User: What is the target, and where does the binder sit on it?

Advisor: The target is profilin, an actin-binding protein, from the blood fluke family Schistosomatidae. The site is mostly helical and brings together residues near both ends of its chain.

User: Here are the sequences.

Target: MSADSWDNHCVTYVANNKCLKNLCMTAIDGSHLGTSNPDFRIPPELILQLKSILDGGLDTSIFFMGEKYIVLQHDSSCLVSRCGKKSLIFYATRKICLVGQTVDDDQNNCTQGNFAISRMRDHYERMGY

Starting minibinder, 73 residues: SAEELAEEFLQDLFELLAEKSAGFSDEEIEDYAESLAAQIKGLPPEEQERLVREIKERASPRAVRVFLRLYNQ

Predicted structure:
Amino acid sequence: MSADSWDNHCVTYVANNKCLKNLCMTAIDGSHLGTSNPDFRIPPELILQLKSILDGGLDTSIFFMGEKYIVLQHDSSCLVSRCGKKSLIFYATRKICLVGQTVDDDQNNCTQGNFAISRMRDHYERMGY
Amino acid sequence: SAEELAEEFLQDLFELLAEKSAGFSDEEIEDYAESLAAQIKGLPPEEQERLVREIKERASPRAVRVFLRLYNQ
């Protein structure tokens, strides 16, 4: 029931932002909240690794579903990574984490994907989340 | 727990749209209404009906219009 609510927001957001293929939400500790696609789930240990990079960790790559994503940039709340033509974009707020995957094509819209996820992050942060 | 967080967020979002929507920009209304409509659809039908009724009664006309459009998609 509450998991359906998180799923519904992810599904709706992906539908409204065509640069995104998938979107997953977790609590700040990495525990699952919801996903736009049941096959797109971010393991808690990956969430914790992403957060450690934001906190000054030195990893230059991450592994997701057997693929290596190269960390392109990060700041105190955001990390952008890439594997070929697709990107994983990570944002953390006070209470949640957001992971978006961009569509996989020659005109990968990493910038548009980053903007879309940052807007969703702002929505949750404005609410105190 | 994920359930507790979802309940807390939903209540806060509902009250924000119901009580303060008259002062929001069109973009803020779109974002809040999109999130609220999506979250409500995860609830039991009886609870959905109650919350939709309350939004219609309490939110600004502009917010109600946007919310209903997104809820009925």
């Amino acid at each position: 029931m509450s998991a359906d609510s998180w799923d519904n927001h992810c599904v709706t957001y992906v539908a409204n932002n065509k640069c995104l293929k998938n979107l997953c939400m977790t609590a700040i500790d990495g525990s699952h909240l919801g996903t736009s696609n049941p096959d797109f789930r971010i393991p808690p240990e990956l969430i914790l690794q992403l957060k450690s990079i934001l906190d000054g960790g030195l990893d230059t790559s991450i592994f997701f579903m057997g693929e290596k994503y190269i960390v392109l940039q990060h700041d105190s709340s955001c990390l952008v990574s890439r594997c070929g033509k697709k990107s994983l974009i990570f944002y953390a707020t006070r209470k949640i984490c957001l992971v978006g995957q961009t569509v996989d094509d020659d005109q990968n819209n990493c910038t548009q994907g980053n903007f879309a996820i940052s807007r969703m992050r702002d929505h949750y942060e404005r609410m105190g989340y | 727990s994920a359930e507790e967080l979802a309940e807390e967020f939903l209540q806060d979002l509902f009250e924000l749209l119901a009580e303060k929507s008259a002062g929001f920009s069109d973009e803020e209304i779109e974002d809040y209404a999109e999130s609220l409509a999506a979250q409500i659809k995860g609830l039991p039908p009886e609870e959905q009906e109650r919350l939709v009724r309350e939004i219609k009664e309490r939110a600004s006309p502009r917010a109600v219009r946007v919310f209903l459009r997104l809820y009925n998609q």

How do they fit together?

Advisor: Every structure and binding effect here is computed, not measured. The binder's first helix lies against target W6, M127 and Y129. Its second runs past target R119 and H123 and along the stretch from S5 to N16.

User: What happens with A to I at position 38 of the binder?

Advisor: This candidate is predicted to bind worse. Binder A38, in the second helix, rests against target N8 and H9 and has a backbone hydrogen bond to N8. With isoleucine, no reliable complex emerges, perhaps because a branched side chain needs more room than this spot offers.

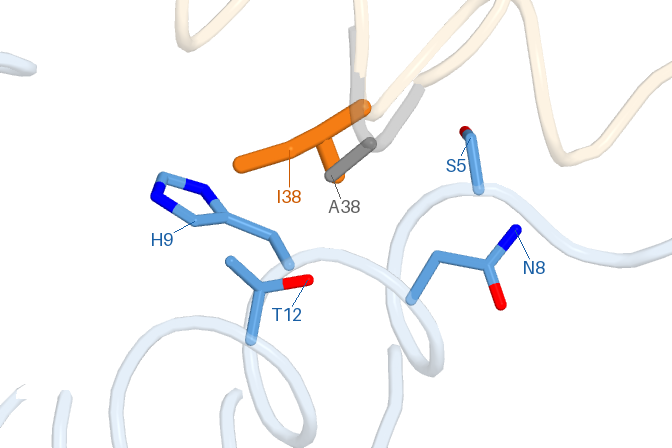
A to I at position 38 beside target S5, N8, H9 and T12, with the old side chain gray, the new one orange and target residues blue. Only one of the repeated predictions is pictured each time, with dashes for its possible hydrogen bonds; some don't hold up in repeat predictions, and the text doesn't count them.

User: And D to W at position 12 with P to N at position 44?

Advisor: The calculation strongly disfavors the pair. Binder D12, in the first helix, touches and hydrogen-bonds to target Y129, while P44 sits in a loop without lasting target contact. The candidate's placement is uncertain. Replacing a small hydrogen-bonding group with a bulky ring could be responsible, but the substitutions cannot be separated.

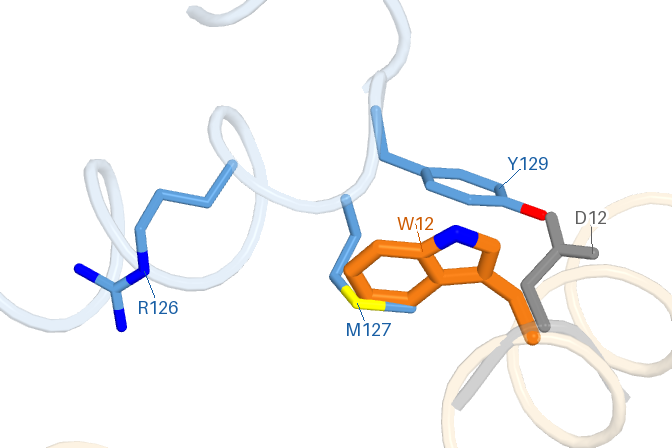
D to W at position 12, overlaid on the earlier design's pose, near target R126, M127 and Y129.

User: What about Y to N at position 32?

Advisor: It is predicted to bind better and becomes the parent sequence, the design that further substitutions build on. Binder Y32, in the second helix, lies against target H123 and M127, whereas asparagine only grazes H123. Lost contact does not explain a gain, though the ring may crowd this surface.

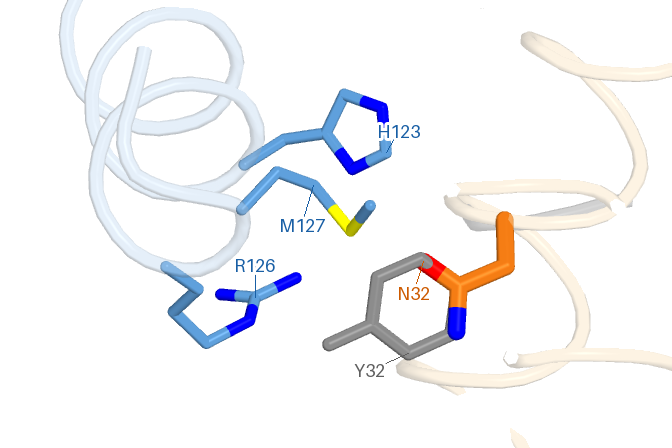
Y to N at position 32, with target H123, R126 and M127.

User: How does F to W at position 9 fare alongside K to T at position 41?

Advisor: Predicted binding is much worse. Binder F9, in the first helix, nestles among target W6, Y124, M127 and Y129, while K41 in the second hardly reaches N8. The candidate has no dependable pose. Tryptophan may be too large for its surroundings, although threonine could share the blame.

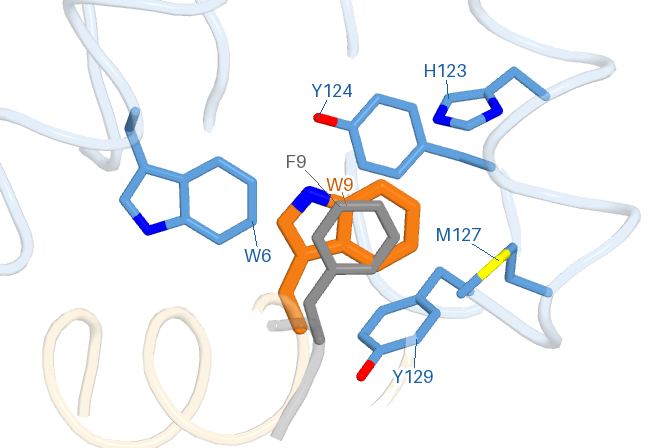
F to W at position 9 among target W6, H123, Y124, M127 and Y129.

User: What does E to D at position 8 do?

Advisor: The calculation disfavors it. Binder E8, in the first helix, forms a salt bridge with target K95 and leans on Y129. Aspartate keeps only the backbone hydrogen bond to Y129, and binder A2 loses its backbone bond to target W6. The charge is unchanged, so shorter reach is a plausible cause.

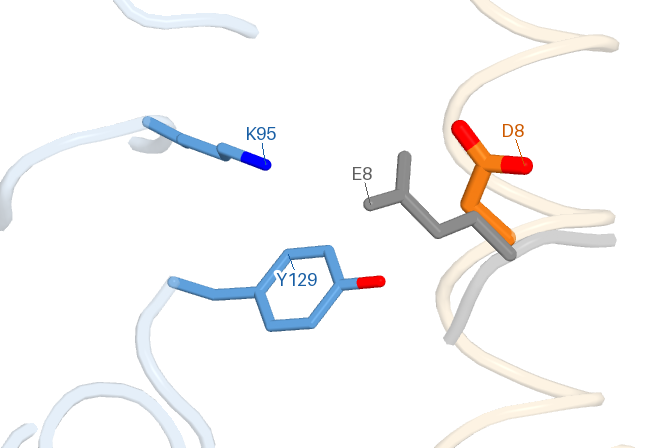
E to D at position 8, with target K95 and Y129.

User: And A to P at position 2 together with A to R at position 38?

Advisor: This candidate is predicted to bind far worse. The binder's A2 has a backbone hydrogen bond to target W6, and its A38 fits against target N8 and H9. No trustworthy arrangement is found after the change. Proline lacks a backbone hydrogen to donate and arginine is long, so either could interfere.

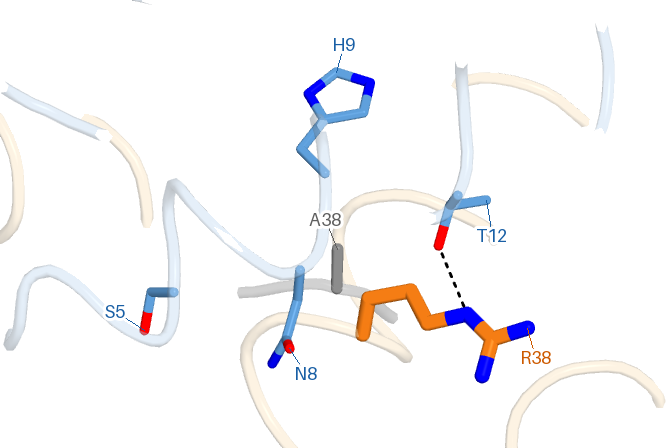
A to R at position 38, with target S5, N8, H9 and T12.

User: What about A to V at position 38?

Advisor: Valine is disfavored by the calculation. Alanine's fit against target N8 and H9 gives way to an uncertain pose. Isoleucine, arginine and valine are all larger than alanine, which suggests little spare space here.

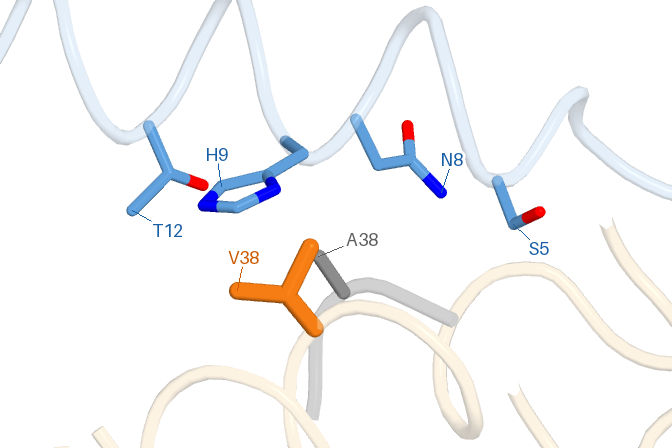
A to V at position 38, with target S5, N8, H9 and T12.

User: How about G to A at position 42?

Advisor: The calculation favors it, so it joins N32 in the parent sequence. Binder G42, at the end of the second helix, only brushes target M1, S2, S5 and N8. Alanine settles against D4 and S5. Binder D31 also gains contact with target H123, while binder Q39 loses some with S5. The added methyl probably fills a small gap and may steady the helix.

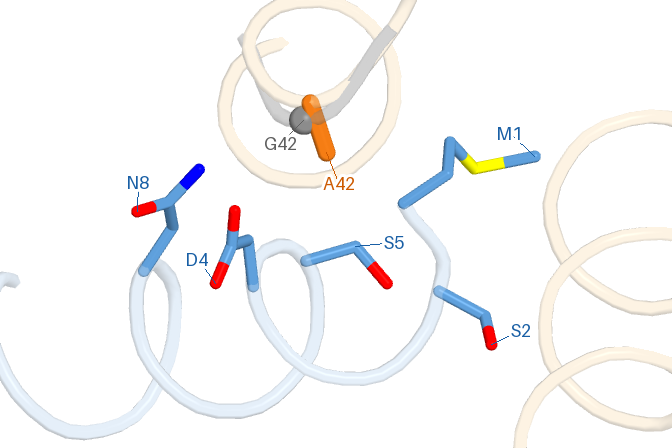
G to A at position 42, with target M1, S2, D4, S5 and N8.

User: What comes of D to S at position 12?

Advisor: It is predicted to bind much worse. Aspartate's hydrogen bond and packing with target Y129 disappear, and serine scarcely touches target M127. Binder E8 loses its hold on Y129 too, and a salt bridge gained between binder D31 and target R126 does not compensate. With the tryptophan candidate, this suggests that aspartate's particular size and charge suit the spot.

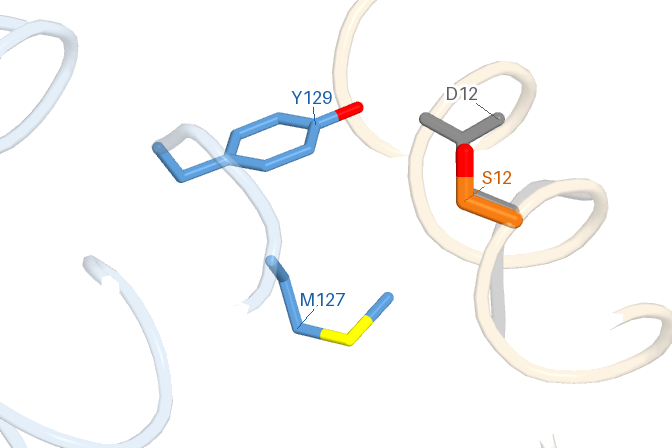
D to S at position 12, with target M127 and Y129.

User: And L to E at position 13?

Advisor: The calculation heavily disfavors this substitution. Binder L13, in the first helix, lies on target M127, and with glutamate the binder has no well-defined position. Putting a charge against nonpolar methionine is probably costly.

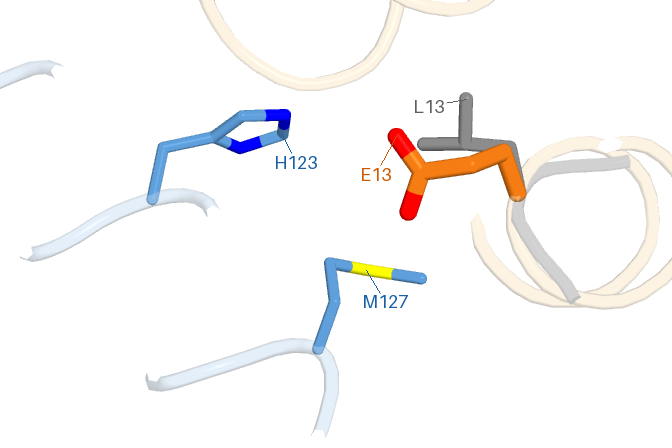
L to E at position 13, overlaid on the earlier design's pose, near target H123 and M127.

User: What if E to D at position 8 is combined with F to W at position 9?

Advisor: The combination is predicted to bind far worse. In the parent sequence, E8 pairs with target K95, and F9 sits among target W6, Y124, M127 and Y129. The candidate yields no reliable pose. Aspartate alone carries a smaller penalty on an earlier parent, so tryptophan probably adds to it, though it is never tried by itself.

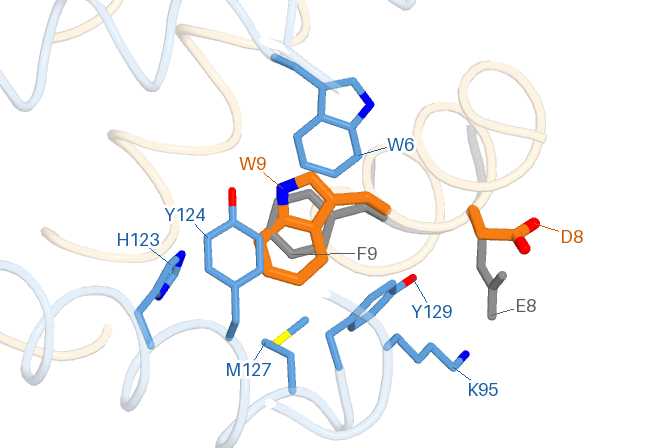
E to D at position 8 and F to W at position 9, with target W6, K95, H123, Y124, M127 and Y129.

User: How does A to I at position 6 do?

Advisor: Predicted binding is far worse. Binder A6, in the first helix, sits against target W6, and isoleucine leaves the complex in doubt. The helix likely passes too close to the tryptophan ring to admit a bulky side chain.

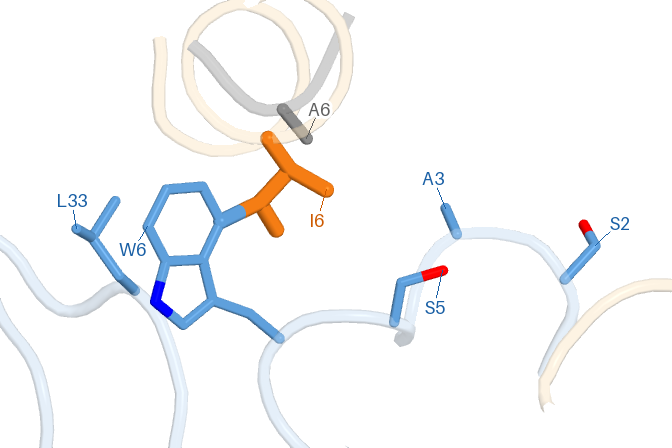
A to I at position 6, with target S2, A3, S5, W6 and L33.

User: What about D to N at position 31?

Advisor: It is strongly disfavored by the calculation. Binder D31, in the second helix, makes a salt bridge with target R119 and touches H123. Asparagine gives no convincing pose. Its shape is similar but it is neutral, which points to the negative charge as what matters beside this arginine.

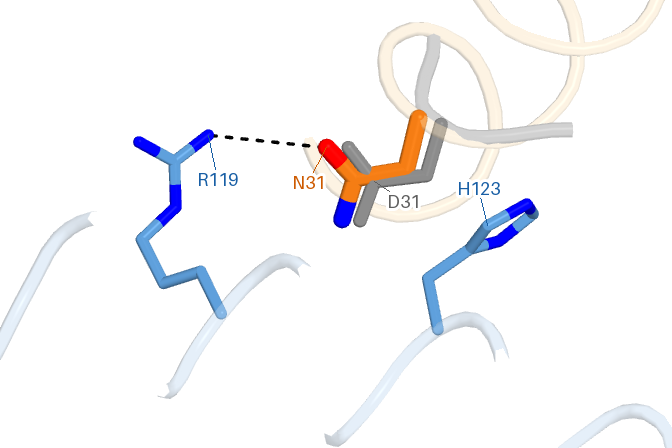
D to N at position 31, with target R119 and H123.

User: And E to P at position 3?

Advisor: This one is predicted to bind much worse. Binder E3 only skims target S2, yet with proline the binder's placement becomes unreliable. So light a contact does not account for that. Proline may alter the start of the first helix, where neighboring binder residues meet target W6.

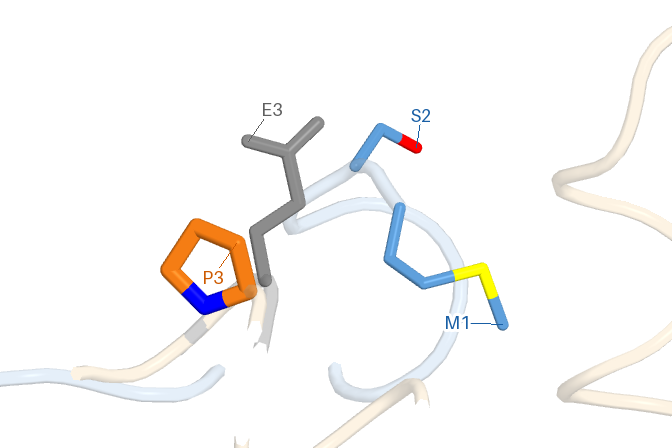
E to P at position 3, with target M1 and S2.

User: What does F to V at position 9 do?

Advisor: It is predicted to bind far better, and V9 enters the parent sequence. Phenylalanine touches target W6, Y124, M127 and Y129, while valine packs only against W6 and Y129. Elsewhere, binder S35 gains packing and a hydrogen bond with target H9 as binder E34 loses them, and binder D31 gains packing against target R119. Binder E8 loses its salt bridge to target K95, so that link appears dispensable. A smaller side chain may let both helices seat better, which also fits the results with tryptophan.

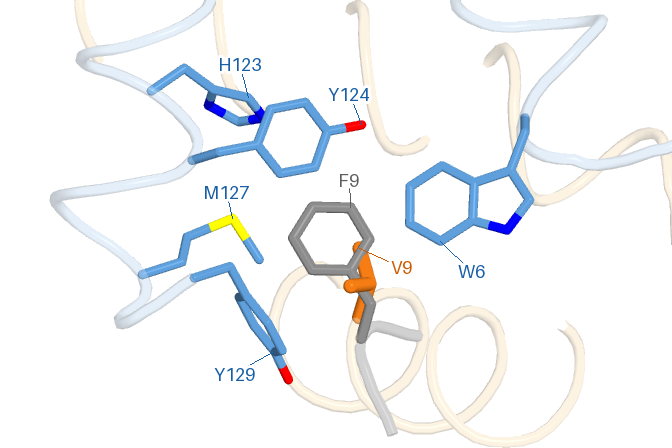
F to V at position 9 among target W6, H123, Y124, M127 and Y129.

User: How about E to M at position 34 with Q to F at position 39?

Advisor: The calculation favors the pair, and both substitutions, in the second helix, carry forward. Binder E34 touches target T12 and Y13 and hydrogen-bonds to N16, whereas methionine lies along all of them without that bond. Binder Q39 touches target S5 and hydrogen-bonds to Y124, whereas phenylalanine rests on S5 and W6. Binder A38 gains contact with target H9, but V9 slips off target W6, L5 off target L33, and S35 loses its hydrogen bond to H9. Nonpolar packing seems to outweigh the lost bonds, though neither substitution can be credited alone.

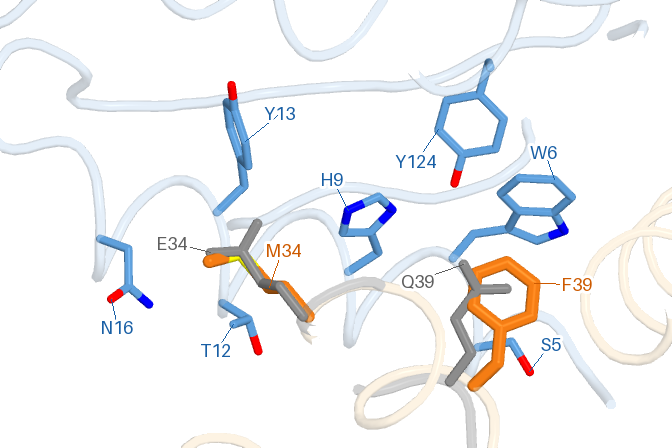
E to M at position 34 and Q to F at position 39, with target S5, W6, H9, T12, Y13, N16 and Y124.

User: And K to E at position 41?

Advisor: Predicted binding is essentially unchanged, so the parent sequence stays. Lysine and glutamate alike hardly touch target N8, although binder E3 and E7 lose contact with target M1. Charge seems to matter little at this edge.

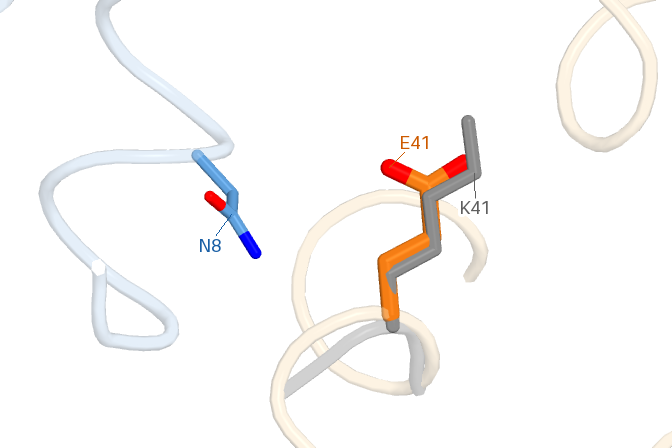
K to E at position 41, with target N8.

User: What about S to L at position 35?

Advisor: The calculation disfavors it by a wide margin. Binder S35, in the second helix, sits against target H9 and H123 and hydrogen-bonds to H123. Leucine touches both but cannot make that bond. Binder L5, V9 and F39 pick up contacts, while binder D31 loses its packing against target R119 and H123 and its salt bridge to R126. The larger side chain may push that part of the helix away.

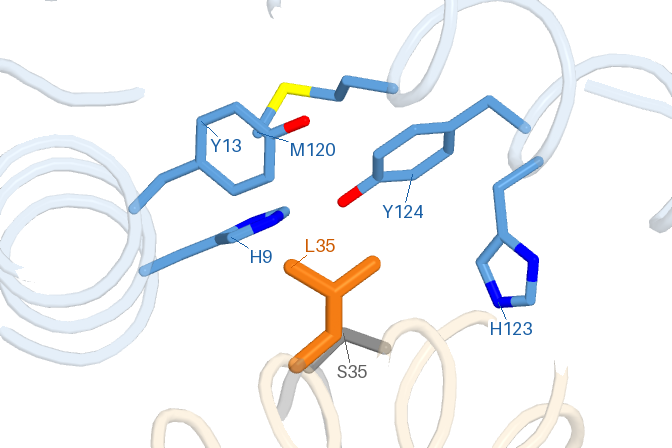
S to L at position 35, with target H9, Y13, M120, H123 and Y124.

User: Which design comes out best overall?

Advisor: The best carries F to V at position 9, Y to N at position 32, E to M at position 34, Q to F at position 39 and G to A at position 42. It is predicted to bind far better than the start, with a confidently modelled interface.

Final sequence: SAEELAEEVLQDLFELLAEKSAGFSDEEIEDNAMSLAAFIKALPPEEQERLVREIKERASPRAVRVFLRLYNQ

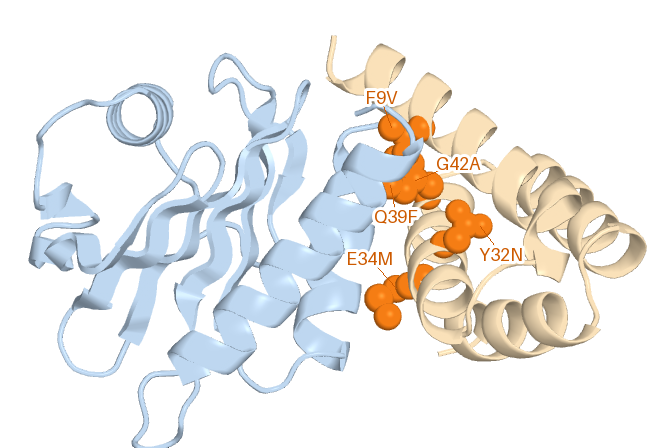
The whole final complex, with the target pale blue, the binder pale orange and side chains that differ from the start as orange spheres.

User: So what does this target want from a binder?

Advisor: On the binder's first helix, the predictions favor alanine at position 6 against target W6, and glutamate at 8, compact valine at 9 and aspartate at 12 around target Y129. Nonpolar leucine at 13 suits target M127.

On the second helix, they favor a negative charge at 31 for target R119 and R126, asparagine over tyrosine at 32, and small, hydrogen-bonding serine at 35 beside target H123. Alanines at 38 and 42 fit close to the target's N-terminal helix. Methionine at 34 and phenylalanine at 39 are favored as a pair, covering target T12, Y13 and N16, and S5 and W6, respectively. Position 41 accepts either charge.

The predictions argue against added bulk at binder positions 6, 35 and 38, aromatic rings at 9, shortening 8, glutamate at 13, proline at 3, and giving up the aspartates at 12 and 31.